Engineer: What surface does this nanobody cover on its target, the BlaI/MecI/CopY family transcriptional regulator from Catenulisporales?

The target sequence is: MARLGELERAVMDVLWNTPEPVPATHIVDVLPREHAPAVTTILTVLDRLGAKGFVTRVRHGRAYRYSATTSKAELIANTMLEALDTTSDRRSALVHFAGAVSEEEKAVLRELLASG

The starting binder is: EVQLVESGGGVVQPGGSLRLSCAASGFRSGSGIMYWYRQAAGIERELIATIFVLDTTNYVDSVKGRFTISRDNSENTMYLQMNSLRAEDTGLYYCARMRVLDDDRAYWGQGTLVTVSS

Backbone model:
Amino acid sequence: MARLGELERAVMDVLWNTPEPVPATHIVDVLPREHAPAVTTILTVLDRLGAKGFVTRVRHGRAYRYSATTSKAELIANTMLEALDTTSDRRSALVHFAGAVSEEEKAVLRELLASG
Amino acid sequence: EVQLVESGGGVVQPGGSLRLSCAASGFRSGSGIMYWYRQAAGIERELIATIFVLDTTNYVDSVKGRFTISRDNSENTMYLQMNSLRAEDTGLYYCARMRVLDDDRAYWGQGTLVTVSS
């Protein structure tokens, strides 16, 4: 269940792996793509991500630098919650999810829910 | 049906405070990503604050340190505490929720008016 289009996700992956704000040209330079997009395309993607609240920017001279507003894990958690919102039978969805995760993941979930 | 209803707007003097509320209904999960936007006359709606599912928050520079977004998931309600209000904070304030799975689909409230009179 991808929340983001392919290019949007690639841009967010760059930002999630970059602790400091970066210019759009940096994103273009590091994208692992066979058809590197133009800087103007990346700027359009960054504007869309900003409108969704996933990217923030700071001015640095005449240009902006960009960073992610939240972690990848938090975005994944939001996507899981949105998926649960698609059903009226959340109990059944959770039962099937719990049956599908690995034993290692079950142990993690058991520990976290006990401490919460 | 999805519904967002803002309240708490009003007229205040510069330096004053207001607390806005956004009551959400029609979502089966109360902990999605929520937003506050504002719109001054003649200007496009601007995002001012975001609260994420794990309560991480983000603010634009113009409100940072003065505004605080928060939420009460048991009441399915989001808040915006606005302190040290300035004339330039005058505008119509909207809460919004975006469903990312529905690509660009946003749910908006009707807005609540905040007037900071000098």

Analyst: It covers a mostly helical face. One target helix presents acidic E74, E82 and D85 among L75, N78 and L81, with F54 and basic R3 and K52 nearby. Numbering is sequential along each chain, with no antibody scheme. All structures and outcomes here are computed, not measured. Each design is compared with the best so far, called the reference.

Engineer: How does R99G+V100L alter the interaction with the target?

Analyst: In the binder's CDR3, R99 grazes target E82, D85 and T86, while V100 rests against target R3 and hydrogen-bonds to E82 through its backbone. The predicted interaction is diminished, so the start remains the reference. No reliable pose emerges. Glycine may loosen the loop, but this design cannot separate the swaps.

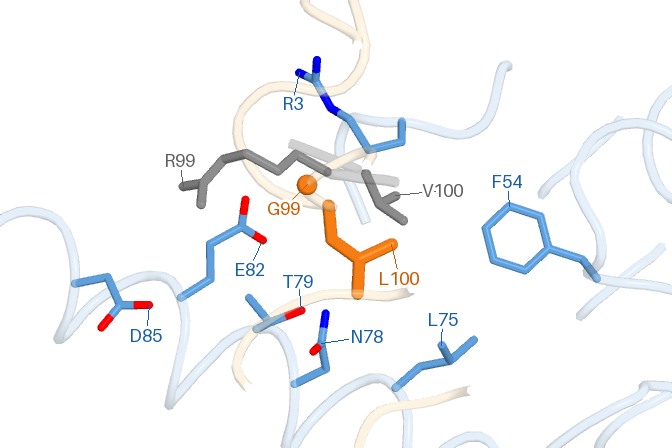
R99G+V100L near target R3, E82 and D85, with old side chains gray, new ones orange and target residues blue. The close-ups each come from a single predicted structure, whose polar contacts are dashed; a bond that most other predictions lack is treated as absent in the text.

Engineer: Does I33Y+L54Y reduce affinity?

Analyst: Binder I33, in CDR1, touches target F54 and N78, and binder L54, in CDR2, meets target E74. Predicted affinity seems steady, and neither swap is kept. Y33 hydrogen-bonds to target T70, L75 and N78, but Y54 lacks the old backbone bond to E74, and contacts elsewhere lapse. Gains and losses may cancel.

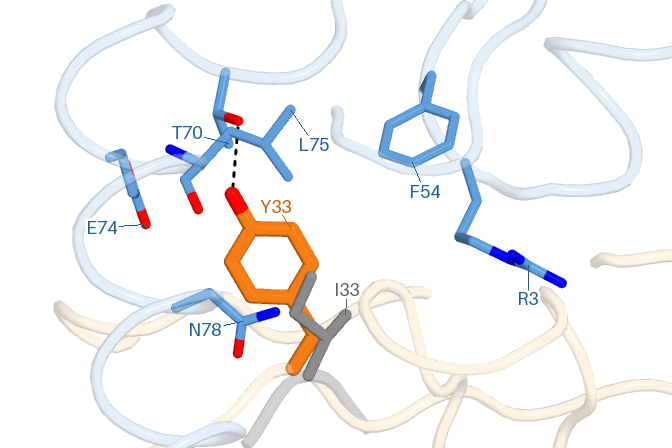
I33Y beside target T70, E74, L75 and N78.

Engineer: How would R28P+R99S change engagement with the target?

Analyst: Binder R28, in CDR1, lies against target D85 and S88 and bonds to the T87 backbone, while R99 skims the same helix. Modelled engagement is unchanged, so the reference stays. P28 still touches D85, and S99 hydrogen-bonds to target E82, perhaps offsetting what R28 supplied.

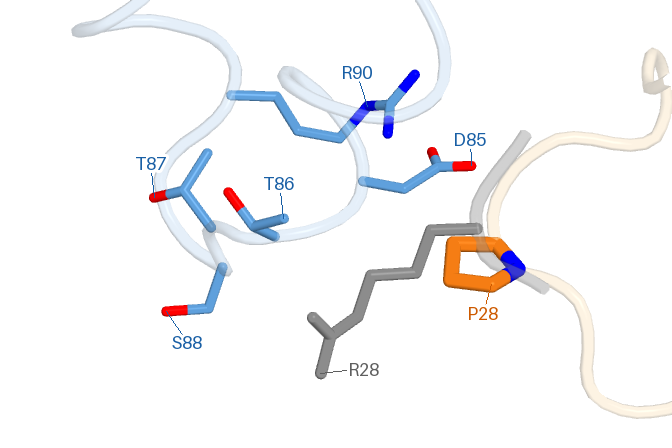
R28P near target D85, T87 and S88.

Engineer: Imagine a design differing from the reference only by G32D. How would its affinity compare?

Analyst: Binder G32, in CDR1, just brushes target N78. Predicted affinity is lower, and glycine stays. There is no dependable pose to interpret, though aspartate may crowd the site or be repelled by the acidic helix.

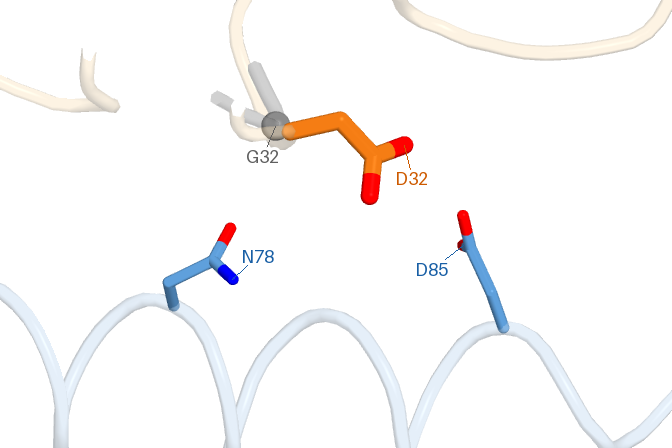
G32D with target N78 and D85.

Engineer: Does S29Y gain or lose affinity?

Analyst: Binder S29, in CDR1, bonds through its backbone to target D85. Affinity is predicted to be conserved, and the swap is left behind. Y29 finds no lasting contact, but binder S31 picks up a hydrogen bond to D85, which may compensate.

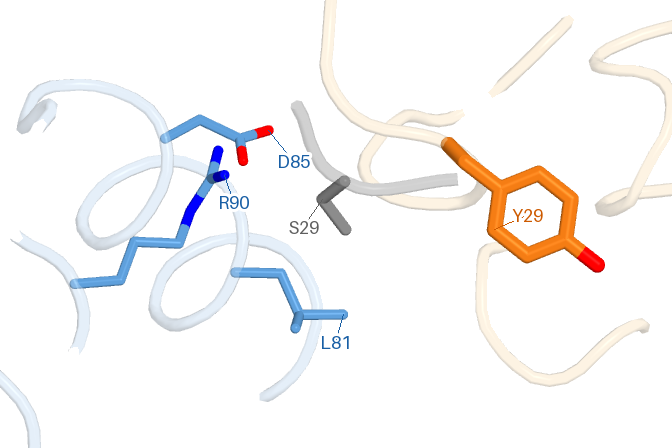
S29Y with target L81, D85 and R90.

Engineer: How does V53I+D104I alter the interaction?

Analyst: Binder V53, in CDR2, sits against target E74, N78 and L81, and D104, in CDR3, forms a salt bridge with target K52. The computed interaction is about as strong, so the reference holds. The pose shifts: I53 meets target A77, N78 and L81, and I104 covers the target's N-terminal residues, K52 and F54. Binder E44 pairs with target R57, while binder Y35 and Y37 lose their hydrogen bonds. New contacts seem to balance lost ones.

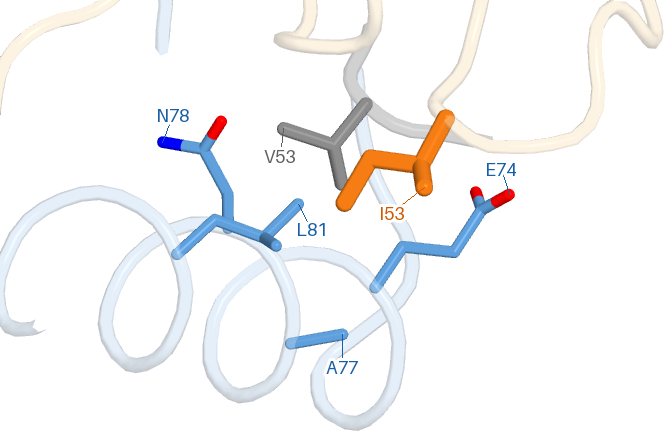
V53I among target E74, A77, N78 and L81.

Engineer: Does R99W reduce affinity?

Analyst: Binder R99 has only glancing contact with target E82, D85 and T86. Affinity seems steady in the prediction, and the reference is unchanged. W99 leans on E82, and binder V100 adds contacts with target R3 and L75. Arginine's charge apparently is not essential here, despite the acids nearby.

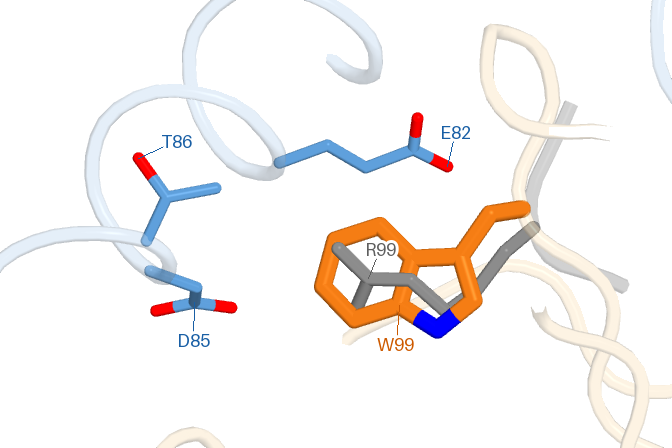
R99W beside target E82, D85 and T86.

Engineer: How would R99S+V100L change engagement?

Analyst: Binder R99 again only skims the helix, and V100 touches target R3 and bonds to E82. The pair strengthens predicted engagement and becomes the reference. S99 hydrogen-bonds to E82, while L100 keeps its backbone bond and reaches target A2, F54 and N78. Binder S31 gains a bond to target D85, and binder L101 loses its bond to E82.

Leucine's extra length may fill the surface by F54 better. Yet it fares worse alongside glycine at 99, and R99S brings no gain alongside R28P, so the credit belongs to the combination.

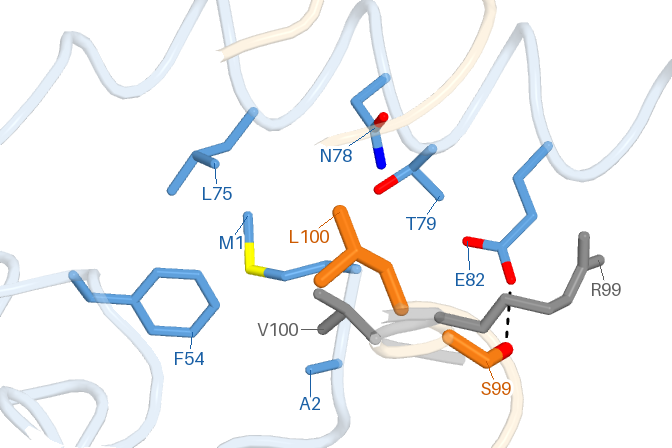
R99S+V100L among target A2, F54, N78 and E82.

Engineer: Suppose the only changes are F52R+D103I. How would affinity compare?

Analyst: Binder F52, in CDR2, lies across target T69, T70 and E74, and D103, in CDR3, touches target R3. Predicted affinity is far lower, so both swaps are dropped. No trustworthy pose results. Losing the aromatic ring could be costly, as could removing an acid beside R3.

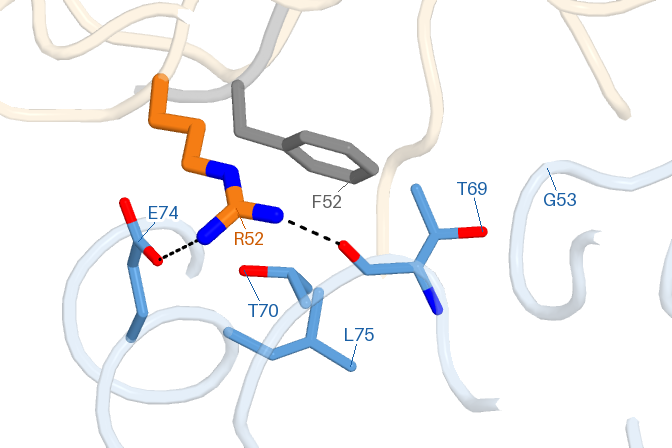
F52R near target T69, T70 and E74.

Engineer: Does I33V+R105P gain or lose affinity?

Analyst: Binder I33 touches target N78, while R105, in CDR3, has no stable partner on the target. The design is predicted to lose affinity and is set aside. With its pose uncertain, the cause is open: valine may reach less far, or proline may distort the loop's base.

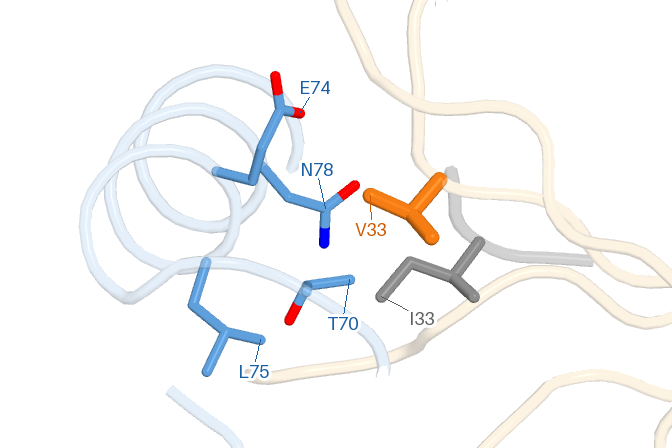
I33V near target T70, L75 and N78.

Engineer: What does T56N do to the interaction?

Analyst: Binder T56, in CDR2, hydrogen-bonds to target E74. The modelled interaction is diminished, and threonine stays. No clear pose is available. Asparagine can also donate hydrogen bonds, but its different reach and shape may not fit here.

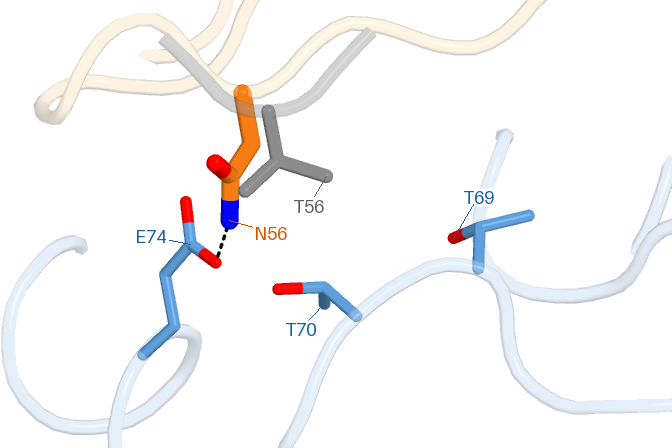
T56N with target T69, T70 and E74.

Engineer: Does G30R reduce affinity?

Analyst: Binder G30, in CDR1, makes no consistent target contact. Predicted affinity seems to increase, and G30R joins the reference. R30 only grazes target L81, which hardly explains the gain. Elsewhere, binder M98 and D104 engage target K52 and binder L101 regains its bond to target E82, though L100 leaves target A2. The benefit may be indirect, through loop shape or attraction to the acidic helix.

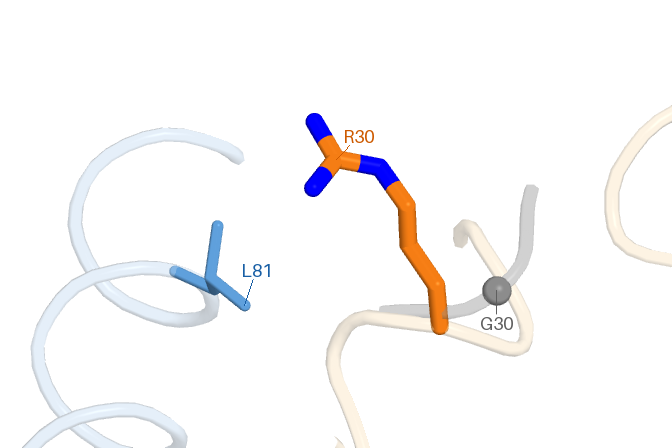
G30R beside target L81.

Engineer: How would F52Y change engagement?

Analyst: Binder F52 now nestles among target F54, T69, T70, E74 and L75. The swap greatly weakens predicted engagement and is discarded. Y52 hydrogen-bonds to target T69 and the G53 backbone, but loses F54, E74 and L75. Satisfying the hydroxyl probably draws the ring out of its nonpolar seat, at a cost the new bonds do not repay.

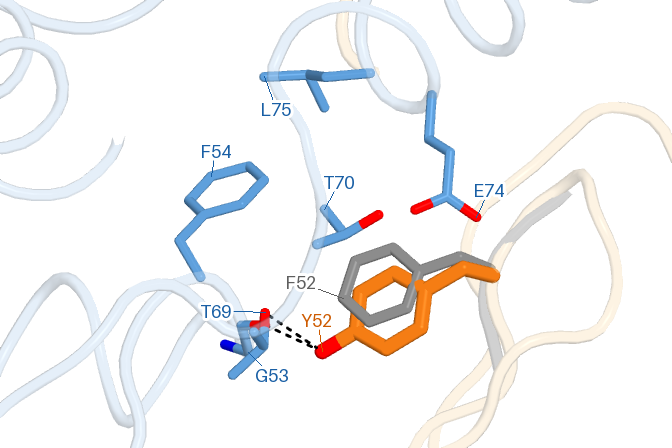
F52Y among target G53, F54, T69 and T70.

Engineer: Picture the reference with only R28K+M98R added. How would affinity compare?

Analyst: Binder R28 forms a salt bridge with target D85 but sits near the positive target R90. M98, in CDR3, touches target K52 and F54. Predicted affinity is higher, making this the reference. K28 only brushes target D85 and T86, and R98 stays against K52. Binder S29 now meets target E82 and T86, and binder R30 bonds backbone to backbone with D85, although binder S31 and F52 lose some packing. CDR1 may settle better, but neither swap is tested alone.

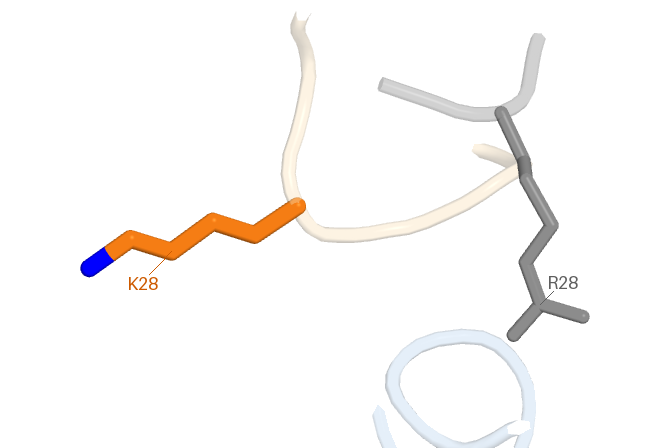
R28K, with the old binder laid onto the new pose and no target residue close enough to draw.

Engineer: Does S31M gain or lose affinity?

Analyst: Binder S31, in CDR1, touches and hydrogen-bonds to target D85. A large loss is predicted, so serine stays. M31 has no persistent contact, and the new contacts of binder S29 and R30 disappear. The small hydroxyl side chain likely anchors this stretch of loop in a way methionine cannot.

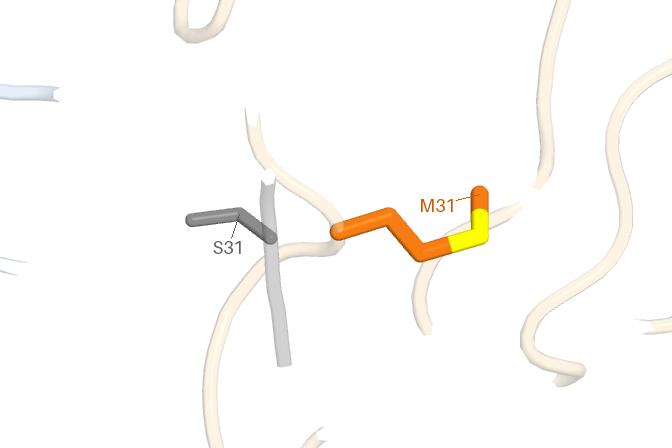
S31M, with the old binder overlaid on the new pose and no target residue near enough to show.

Engineer: How does F52W+R98E alter the interaction?

Analyst: Binder F52 rests on target F54, T69 and T70, and binder R98 on target K52. The predicted interaction is sharply diminished, and the reference stands. W52 trades T69 for target L75 and N78, while E98 forms a salt bridge with target R3. Binder S29 and R30 again lose contacts, suggesting that the larger ring, the reversed charge or both unsettle the wider fit.

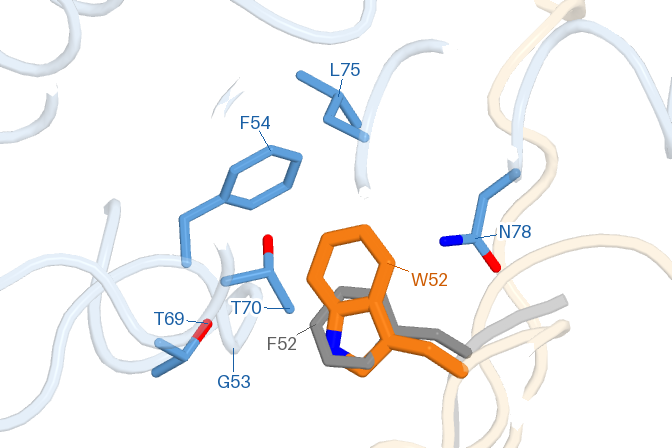
F52W among target F54, T70, L75 and N78.

Engineer: Does D102F reduce affinity?

Analyst: Binder D102, in CDR3, lightly touches target R3. Yes, predicted affinity seems to decrease, so aspartate stays. F102 bonds through its backbone to R3 and meets target T86, while binder D104 loses its packing against target K52. These contacts do not clearly explain the decline.

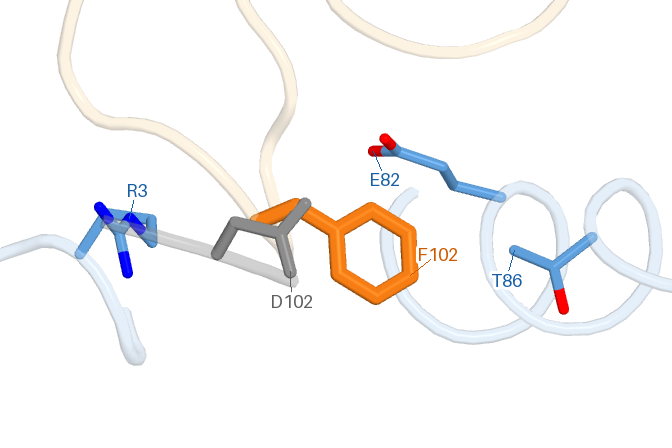
D102F near target R3, E82 and T86.

Engineer: Which design comes out best overall?

Analyst: The one carrying R28K+G30R+M98R+R99S+V100L. It is predicted to bind far better than the start, with moderate confidence in the modelled interface.

Its sequence is: EVQLVESGGGVVQPGGSLRLSCAASGFKSRSGIMYWYRQAAGIERELIATIFVLDTTNYVDSVKGRFTISRDNSENTMYLQMNSLRAEDTGLYYCARRSLLDDDRAYWGQGTLVTVSS

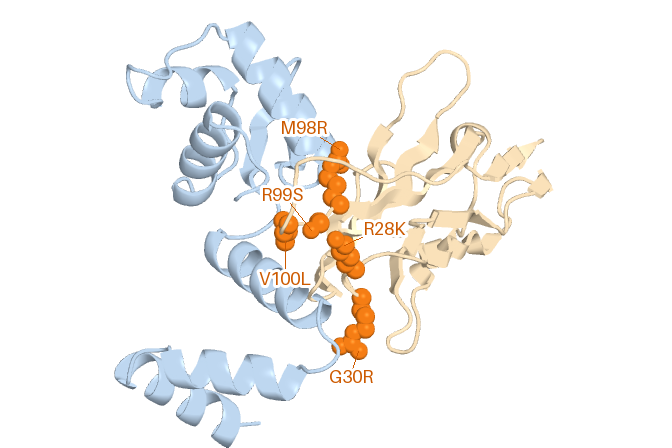
The whole final complex, with the target pale blue, the binder pale orange and side chains that differ from the start as orange spheres.

Engineer: What does this target want from a binder?

Analyst: The predictions favor nonpolar packing around target F54, bordered by small hydrogen-bond donors facing the acidic helix. That means phenylalanine at binder position 52, isoleucine at 33, and leucine at 100 paired with serine at 99, which bonds to target E82. Binder S31 and R30 hold target D85, and K28 with R98 is favored as a pair. Binder V53 and L54 lie along the helix at target N78, while binder Y35, Y37 and D104 secure target A51 and K52.

They disfavor an added hydroxyl at binder position 52, and designs with arginine or tryptophan there also fare poorly, though each carries another swap. They likewise argue against methionine at 31, aspartate at 32, asparagine at 56, phenylalanine at 102, and glycine at 99 beside L100. Extra hydrogen bonds or salt bridges offer no assured gain in predicted affinity when they displace contacts already in place.